# Mutational analysis of a nanobody against a molybdopterin synthase subunit

The target was the molybdopterin synthase sulfur carrier subunit from Pseudomonadota.

Target sequence: MATIHYFASVREKLGLSSEQLELPSKVDTVSALVDMLIEQHDKQDGNWEGVLKTSSVLVAVNQSIAKFSSPIKDTDDIAFFPPVTGG

Starting nanobody (numbered sequentially, not by an antibody scheme): EVQLVESGGGLVQAGESLRLSCAASGSGLSPIMMGWYRQPPGKQREGVAAIYNDDTTYYAESVKGRFAISKANAKNTVYLQMNSLRPEDTAVYYCKVLAKLEYYWGQGTQVTVSS

Computed backbone of the complex, before any changes:
């Protein structure tokens, strides 16, 4: 199972600090994971899409900063957090 | 537990430079991000600069070209070189570290820039 962590304003906007998921084999990049999370969590308000796709959210995989194109495995720790911004 | 020790603040004249340091200590420490925030008098805390563990950097627009962030990985220490200081840079500067799935804050160091 992968463990997904949400920090700071990302956690506040999504209302969730962490979750564990089984990743299908087709979900093998951060970008694919984001699409899965949006599909799983958004019903009609688009809140997850707005936070994860249209903001400047950063990602780390196994405690290393990563890109949305970065590969992931079903055993990884993935963290989403905001960039350093004004206040 | 993670402890942050900030240093390098002080009083300077406009146009001068200061270098801030923040040393992070703690068992199992592997910071994802080390950075600096500041709180100007009477205002909310704002982000200034950050460096991530892949060495990418971020700067607030108001400090780009004047401030430079760097780190010494062996010491888990982040530095902020502040050049061409202006009175509006006057603030308490805080170190912030993301490590061990938590954010940690320093106690702050005062920077005062007189004209």
């Amino acid at each position: 199972m992968a463990t997904i962590h949400y920090f700071a304003s990302v956690r506040e906007k999504l209302g969730l600090s962490s979750e564990q998921l089984e990743l299908p084999s087709k979900v093998d990049t951060v970008s694919a994971l984001v699409d899965m999370l949006i599909e799983q969590h958004d019903k009609q308000d688009g809140n997850w899409e707005g936070v994860l796709k249209t903001s400047s959210v950063l990602v780390a995989v196994n405690q290393s900063i990563a890109k949305f194109s970065s590969p992931i495995k079903d055993t990884d720790d993935i963290a989403f957090f905001p960039p350093v911004t004004g206040g | 537990e993670v402890q942050l020790v900030e240093s390098g603040g002080g009083l300077v004249q406009a146009g001068e430079s200061l270098r801030l340091s923040c040393a992070a200590s703690g068992s199992g420490l592997s910071p994802i991000m080390m950075g600096w925030y500041r709180q100007p008098p009477g205002k909310q805390r704002e982000g200034v600069a950050a460096i991530y563990n892949d060495d990418t950097t971020y700067y607030a627009e108001s400090v780009k070209g004047r401030f430079a962030i760097s780190k010494a990985n062996a010491k888990n220490t982040v530095y902020l070189q502040m050049n061409s200081l202006r009175p509006e840079d006057t603030a308490v500067y805080y170190c912030k570290v993301l490590a061990k799935l938590e954010y940690y804050w320093g106690q702050g160091t005062q920077v005062t820039v007189s004209s």

All structures and binding effects described here were predicted by computation, and none was measured.

1. Y103H, in CDR3 of the binder, was predicted to be harmful. Tyr103 had rested against target Phe7 and Ala8, whereas the histidine design could not be placed reliably on the target. The smaller, more polar ring may have covered this nonpolar patch less well.

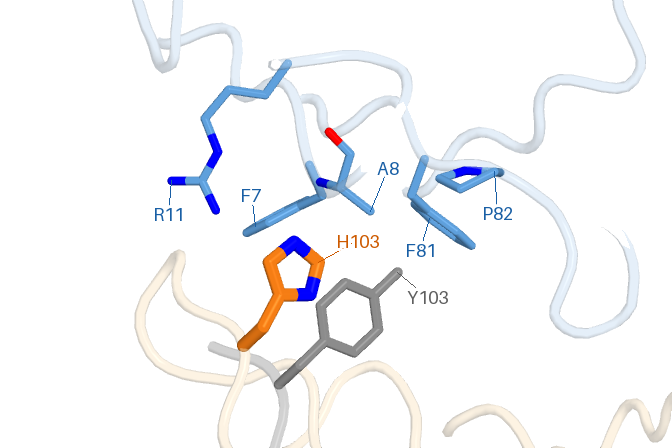
Y103H is shown with the old side chain in gray, the new one in orange, and target Phe7, Ala8, Arg11, Phe81 and Pro82 in blue. Only one of the repeated predictions is pictured each time, with dashes for its possible hydrogen bonds; only those that persist from model to model count as bonds in the text.

2. Predicted affinity also fell with Y103F. Phenylalanine retained the ring that had met target Phe7 and Ala8, yet the binding mode became uncertain. This suggested a role for the hydroxyl, although it had formed no identified hydrogen bond with the target.

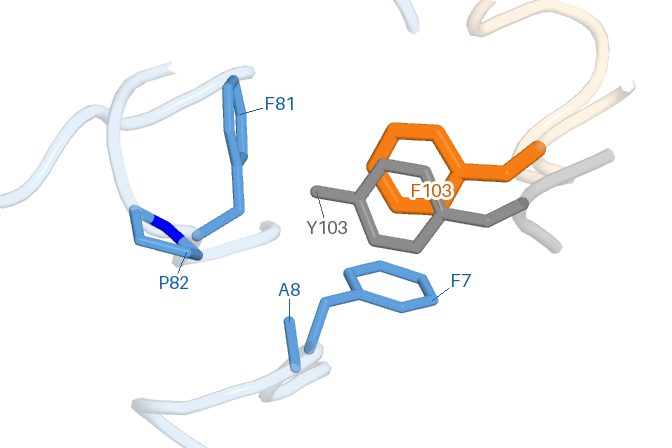
Y103F is shown beside target Phe7, Ala8, Phe81 and Pro82.

3. The CDR1 mutation M33H was disfavored by the calculation, leaving the starting nanobody as the parent sequence. Met33 had only grazed target Val84, and histidine gave no dependable model of the complex. A rigid, polar ring may have fitted less easily than flexible methionine.

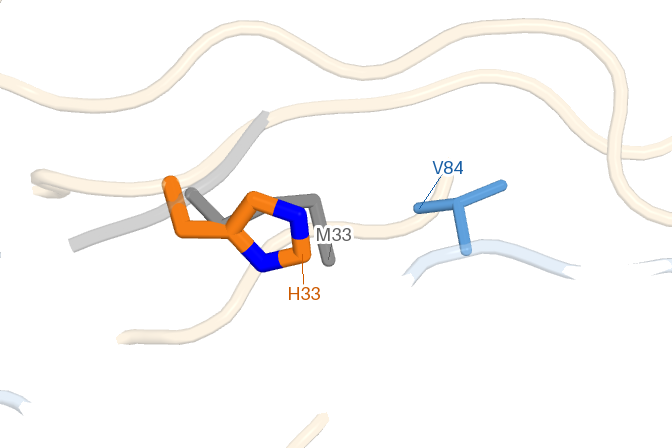
M33H is overlaid on the parent's pose, next to target Val84.

4. With Y59M, in CDR2, predicted affinity rose, and this design became the parent sequence. Neither tyrosine nor methionine made lasting contact with the target here, but binder Tyr52 gained a hydrogen bond to the backbone of target Val84. The benefit was therefore probably indirect, perhaps through an adjustment of CDR2.

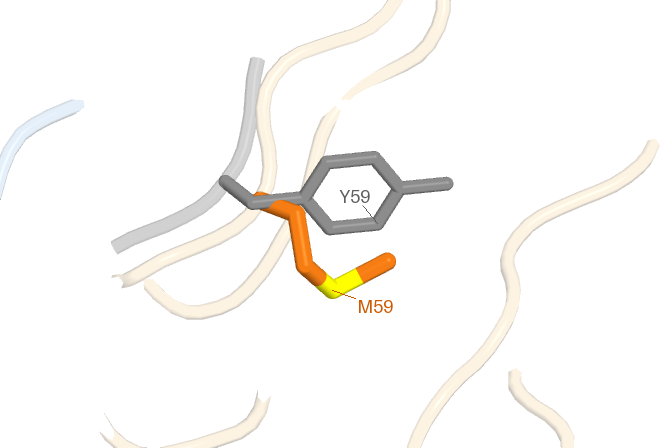
Y59M is shown with no target residue near enough to draw.

5. Y58K/L98Q had a strongly negative predicted effect. In the parent, Tyr58 of CDR2 lay against target Val84 and Thr85, and Leu98 of CDR3 against target Phe81. The new design had no reliable pose. Placing charged or polar groups at these packing sites could have been costly, but the two effects were not separated.

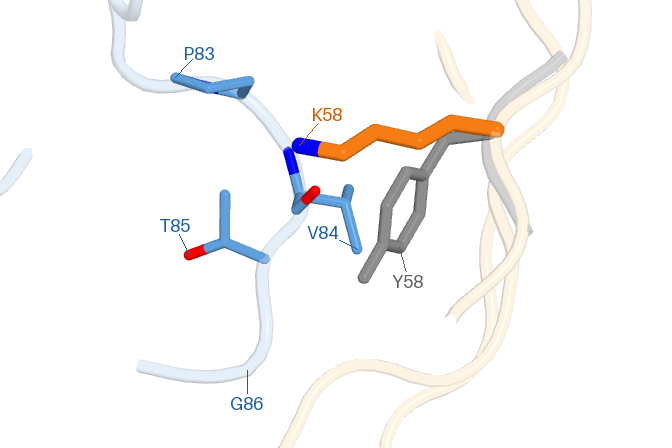
Y58K is superimposed on the parent's pose, with target Pro83, Val84, Thr85 and Gly86.

6. Predicted affinity decreased sharply with I32Q. Ile32, in CDR1, had fitted against target Ala60 and Gln63, and with glutamine the complex could not be modelled with confidence. The site may prefer a compact, β-branched side chain to a long, flexible one.

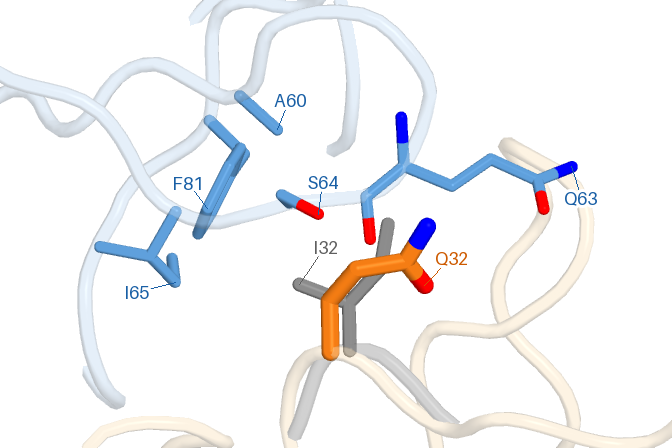
I32Q is shown among target Ala60, Gln63, Ser64, Ile65 and Phe81.

7. The calculation strongly favored Y58E, which joined Y59M in the parent sequence. Glu58 kept the tyrosine's packing against target Val84 and Thr85 and extended it to Pro83. It also hydrogen-bonded to the backbone of Val84 and Thr85 and to the Thr85 side chain. A carboxylate can accept bonds from backbone amides and a hydroxyl together, which plausibly explained the gain. Elsewhere, binder Tyr52 gained packing with target Phe81 but lost its bond to Val84, and binder Gly47 lost its backbone bond to target Thr85.

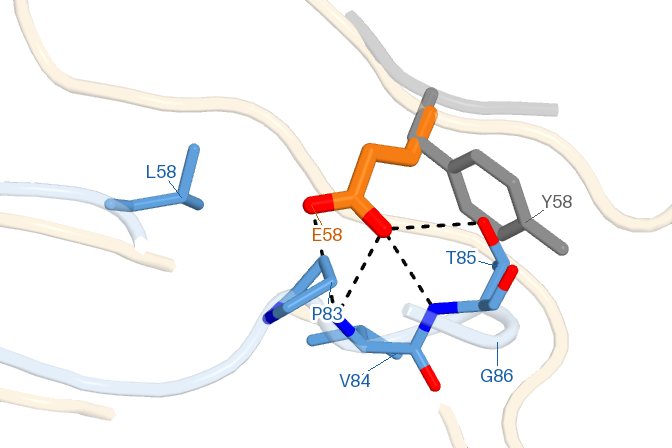
Y58E is shown with target Leu58 and the stretch from Pro83 to Gly86.

8. E102I, in CDR3, left predicted affinity essentially unchanged and was not retained. Glu102 had only brushed target Phe7, and isoleucine made no persistent contact. The added hydrophobic surface apparently found nothing on the target to cover.

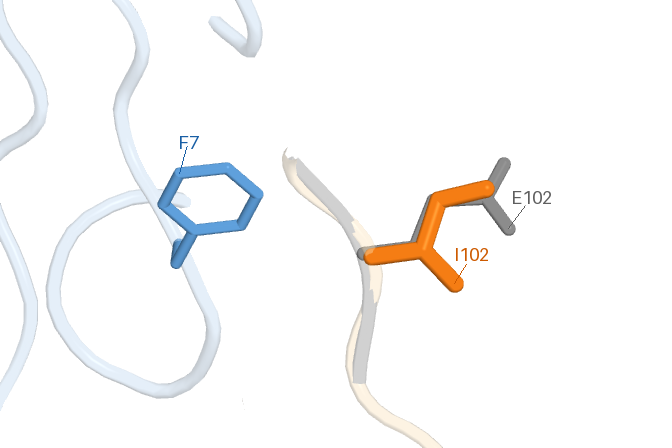
E102I is shown near target Phe7.

9. The predicted effect of Y103L was negative. Leucine still reached target Phe7 but no longer Ala8. Binder Leu101 also lost its packing with target Phe7, as did binder Glu58 with target Val84. Together with the first two designs, this suggested that neither hydrophobicity nor a ring alone could replace tyrosine.

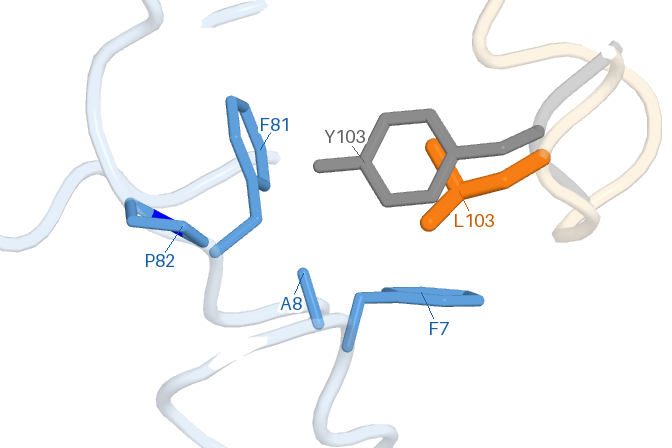
Y103L is shown with target Phe7, Ala8, Phe81 and Pro82.

10. A50F, in CDR2, was predicted to be very harmful. The methyl group of Ala50 had sat against target Val84, and the phenylalanine design yielded no trustworthy pose. A phenyl ring probably crowded the space that the valine needed.

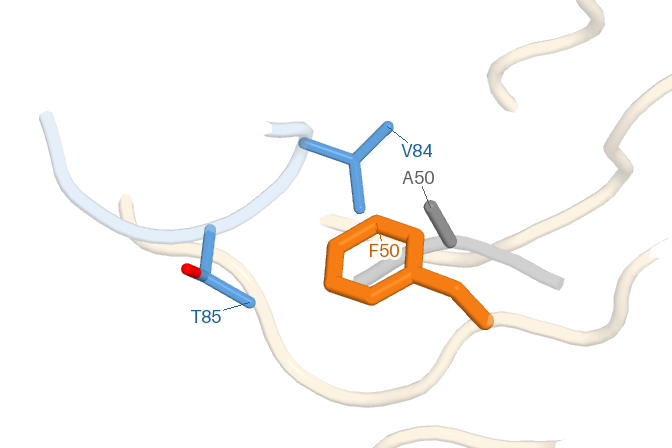
A50F is shown beside target Val84 and Thr85.

11. Predicted affinity fell steeply with N53L. Asn53, in CDR2, had hydrogen-bonded to the backbone of target Gln63 and Ile65, whereas leucine made only glancing contact with Gln63. Because leucine is similar in size but has no side-chain amide, the lost bonds were the likely cause.

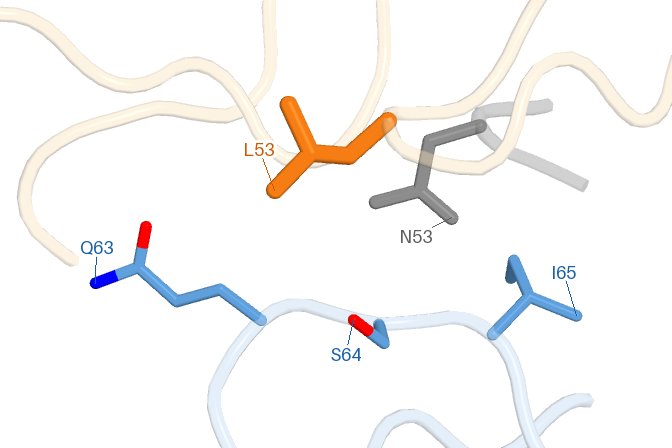
N53L is shown with target Gln63, Ser64 and Ile65.

12. E58H was strongly disfavored by the calculation. The packing and hydrogen bonds of Glu58 along target Pro83 to Thr85 gave way to a marginal contact with Thr85. Histidine, though polar, apparently could not reproduce the geometry or charge of the carboxylate.

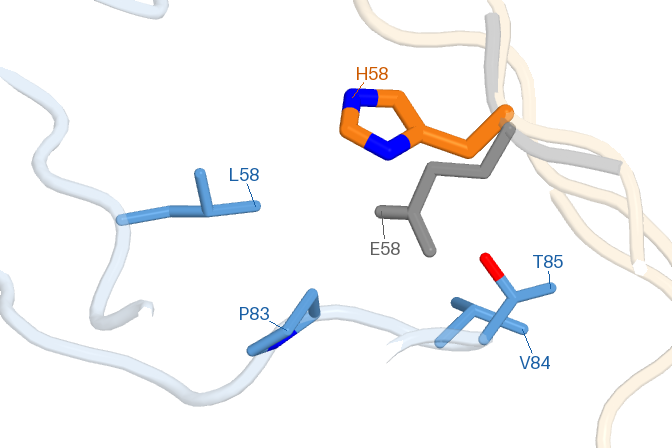
E58H is shown with target Leu58, Pro83, Val84 and Thr85.

13. S30L, in CDR1, was predicted to be harmless but offered no gain, so the parent sequence stood. Serine and leucine each only skimmed target Gln63, consistent with a position at the edge of the interface.

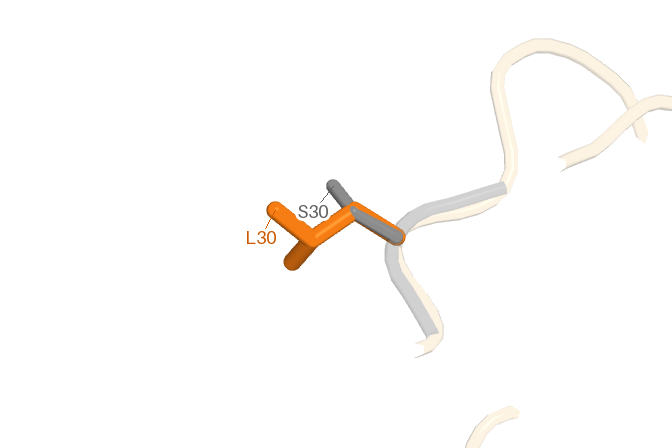
S30L is shown without target residues, none being close enough to draw.

14. Y52F decreased predicted affinity. Phenylalanine preserved the packing of this CDR2 residue against target Leu58, Ile65 and Phe81. However, binder Glu58 lost its packing with target Val84 and its bond to the Thr85 side chain. The tyrosine hydroxyl may thus have helped to organize the neighboring contacts.

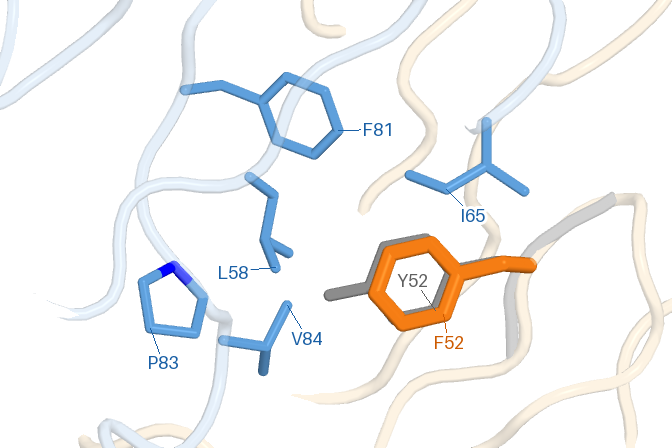
Y52F is shown among target Leu58, Ile65, Phe81, Pro83 and Val84.

15. For S30P/L98V, the predicted effect was strongly negative. Pro30 lost the serine's faint contact with target Gln63, and Val98 lost the leucine's packing with target Phe81. Valine was probably too short to reach that ring, but proline could also have distorted CDR1, and neither mutation was tested alone.

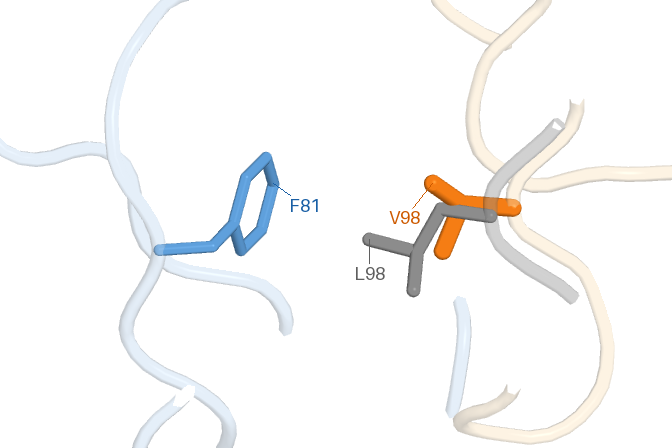
L98V is shown beside target Phe81.

16. L101Q/Y103I was disfavored by the calculation. Leu101, in CDR3, had contacted target His5 and Phe7, while glutamine kept only His5. Ile103 kept target Phe7 but lost Ala8. Thinner coverage of this patch was a plausible cause, although the share of each mutation remained unknown.

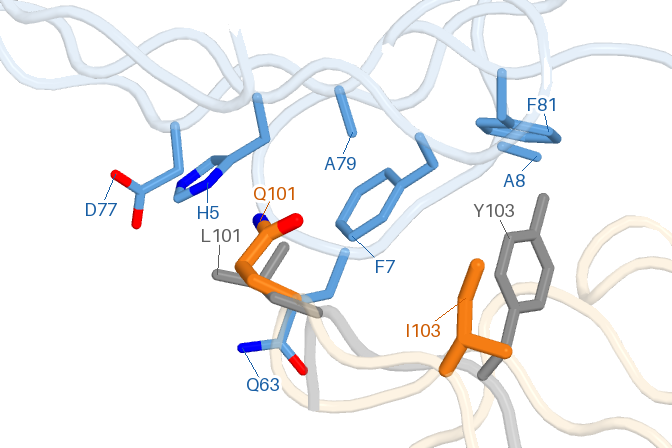
L101Q/Y103I is shown with target residues including His5, Phe7, Ala8 and Phe81.

17. Predicted affinity increased with I32T/T56S, and both mutations were kept. Ile32 had packed against target Ala60, Gln63 and Phe81. Threonine retained only Gln63 but added a hydrogen bond to its backbone. Target Gln63 also gained a bond from the backbone of binder Lys100 and packing from binder Leu101, while binder Tyr103 lost target Ala8. Position 56, in CDR2, had no stable target contact before or after. Unlike glutamine, threonine offered polarity in a compact, β-branched form, which may have suited position 32, but a contribution from T56S could not be excluded.

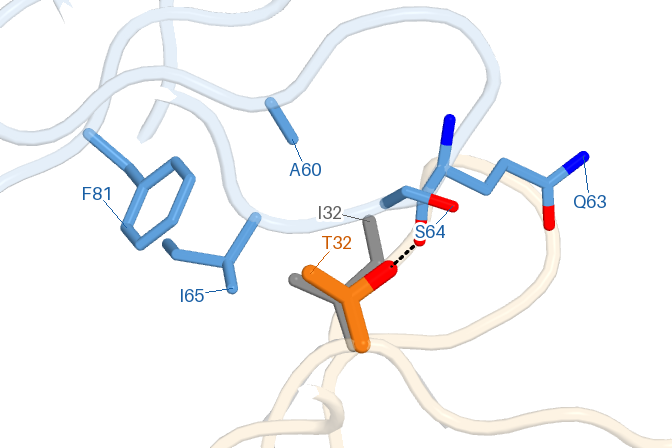
I32T is shown among target Ala60, Gln63, Ser64, Ile65 and Phe81.

Design 17, carrying I32T/T56S/Y58E/Y59M, was the best overall. The calculation favored it strongly over the starting nanobody, and its interface was modelled with confidence.

Final sequence: EVQLVESGGGLVQAGESLRLSCAASGSGLSPTMMGWYRQPPGKQREGVAAIYNDDSTEMAESVKGRFAISKANAKNTVYLQMNSLRPEDTAVYYCKVLAKLEYYWGQGTQVTVSS

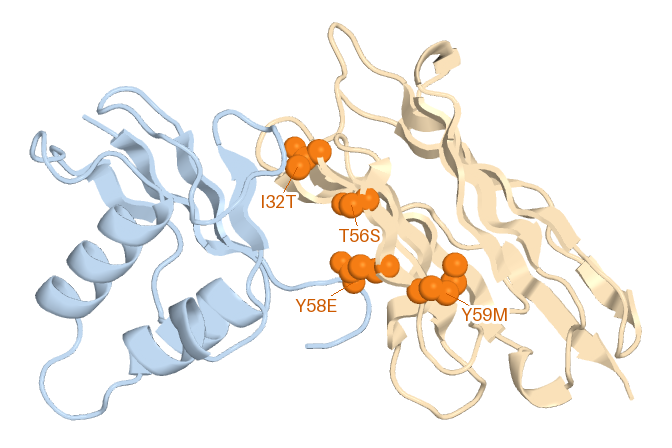
The final complex is shown with the target in pale blue, the binder in pale orange and the side chains that differ from the start as orange spheres.

Overall, the predictions favored a binder that hydrogen-bonded to the backbone of two target loops and covered the nonpolar surface nearby. The target's Pro83 to Thr85 loop was best served by glutamate at binder position 58, with a small Ala50 and with Met33 and Tyr37 around target Val84. The target's Gln63 to Ile65 loop called for the amide of binder Asn53 and a compact residue at 32, with threonine favored when paired with Ser56. On the target's strands, the preferred packing came from binder Tyr52 over Leu58 and Phe81, Leu98 over Phe81, Leu101 over His5 and Tyr103 over Phe7. Binder Met59 was favored without steady target contact.

The predictions argued against bulk at binder position 50, histidine at 33 or 58, glutamine at 32, loss of the amide at 53, and replacement of Tyr52 or Tyr103, even by phenylalanine. Changes to Leu98 and Leu101 were also disfavored, though tested only in double mutants. Hydrophobic side chains added singly at the peripheral positions 30 and 102 brought no predicted gain.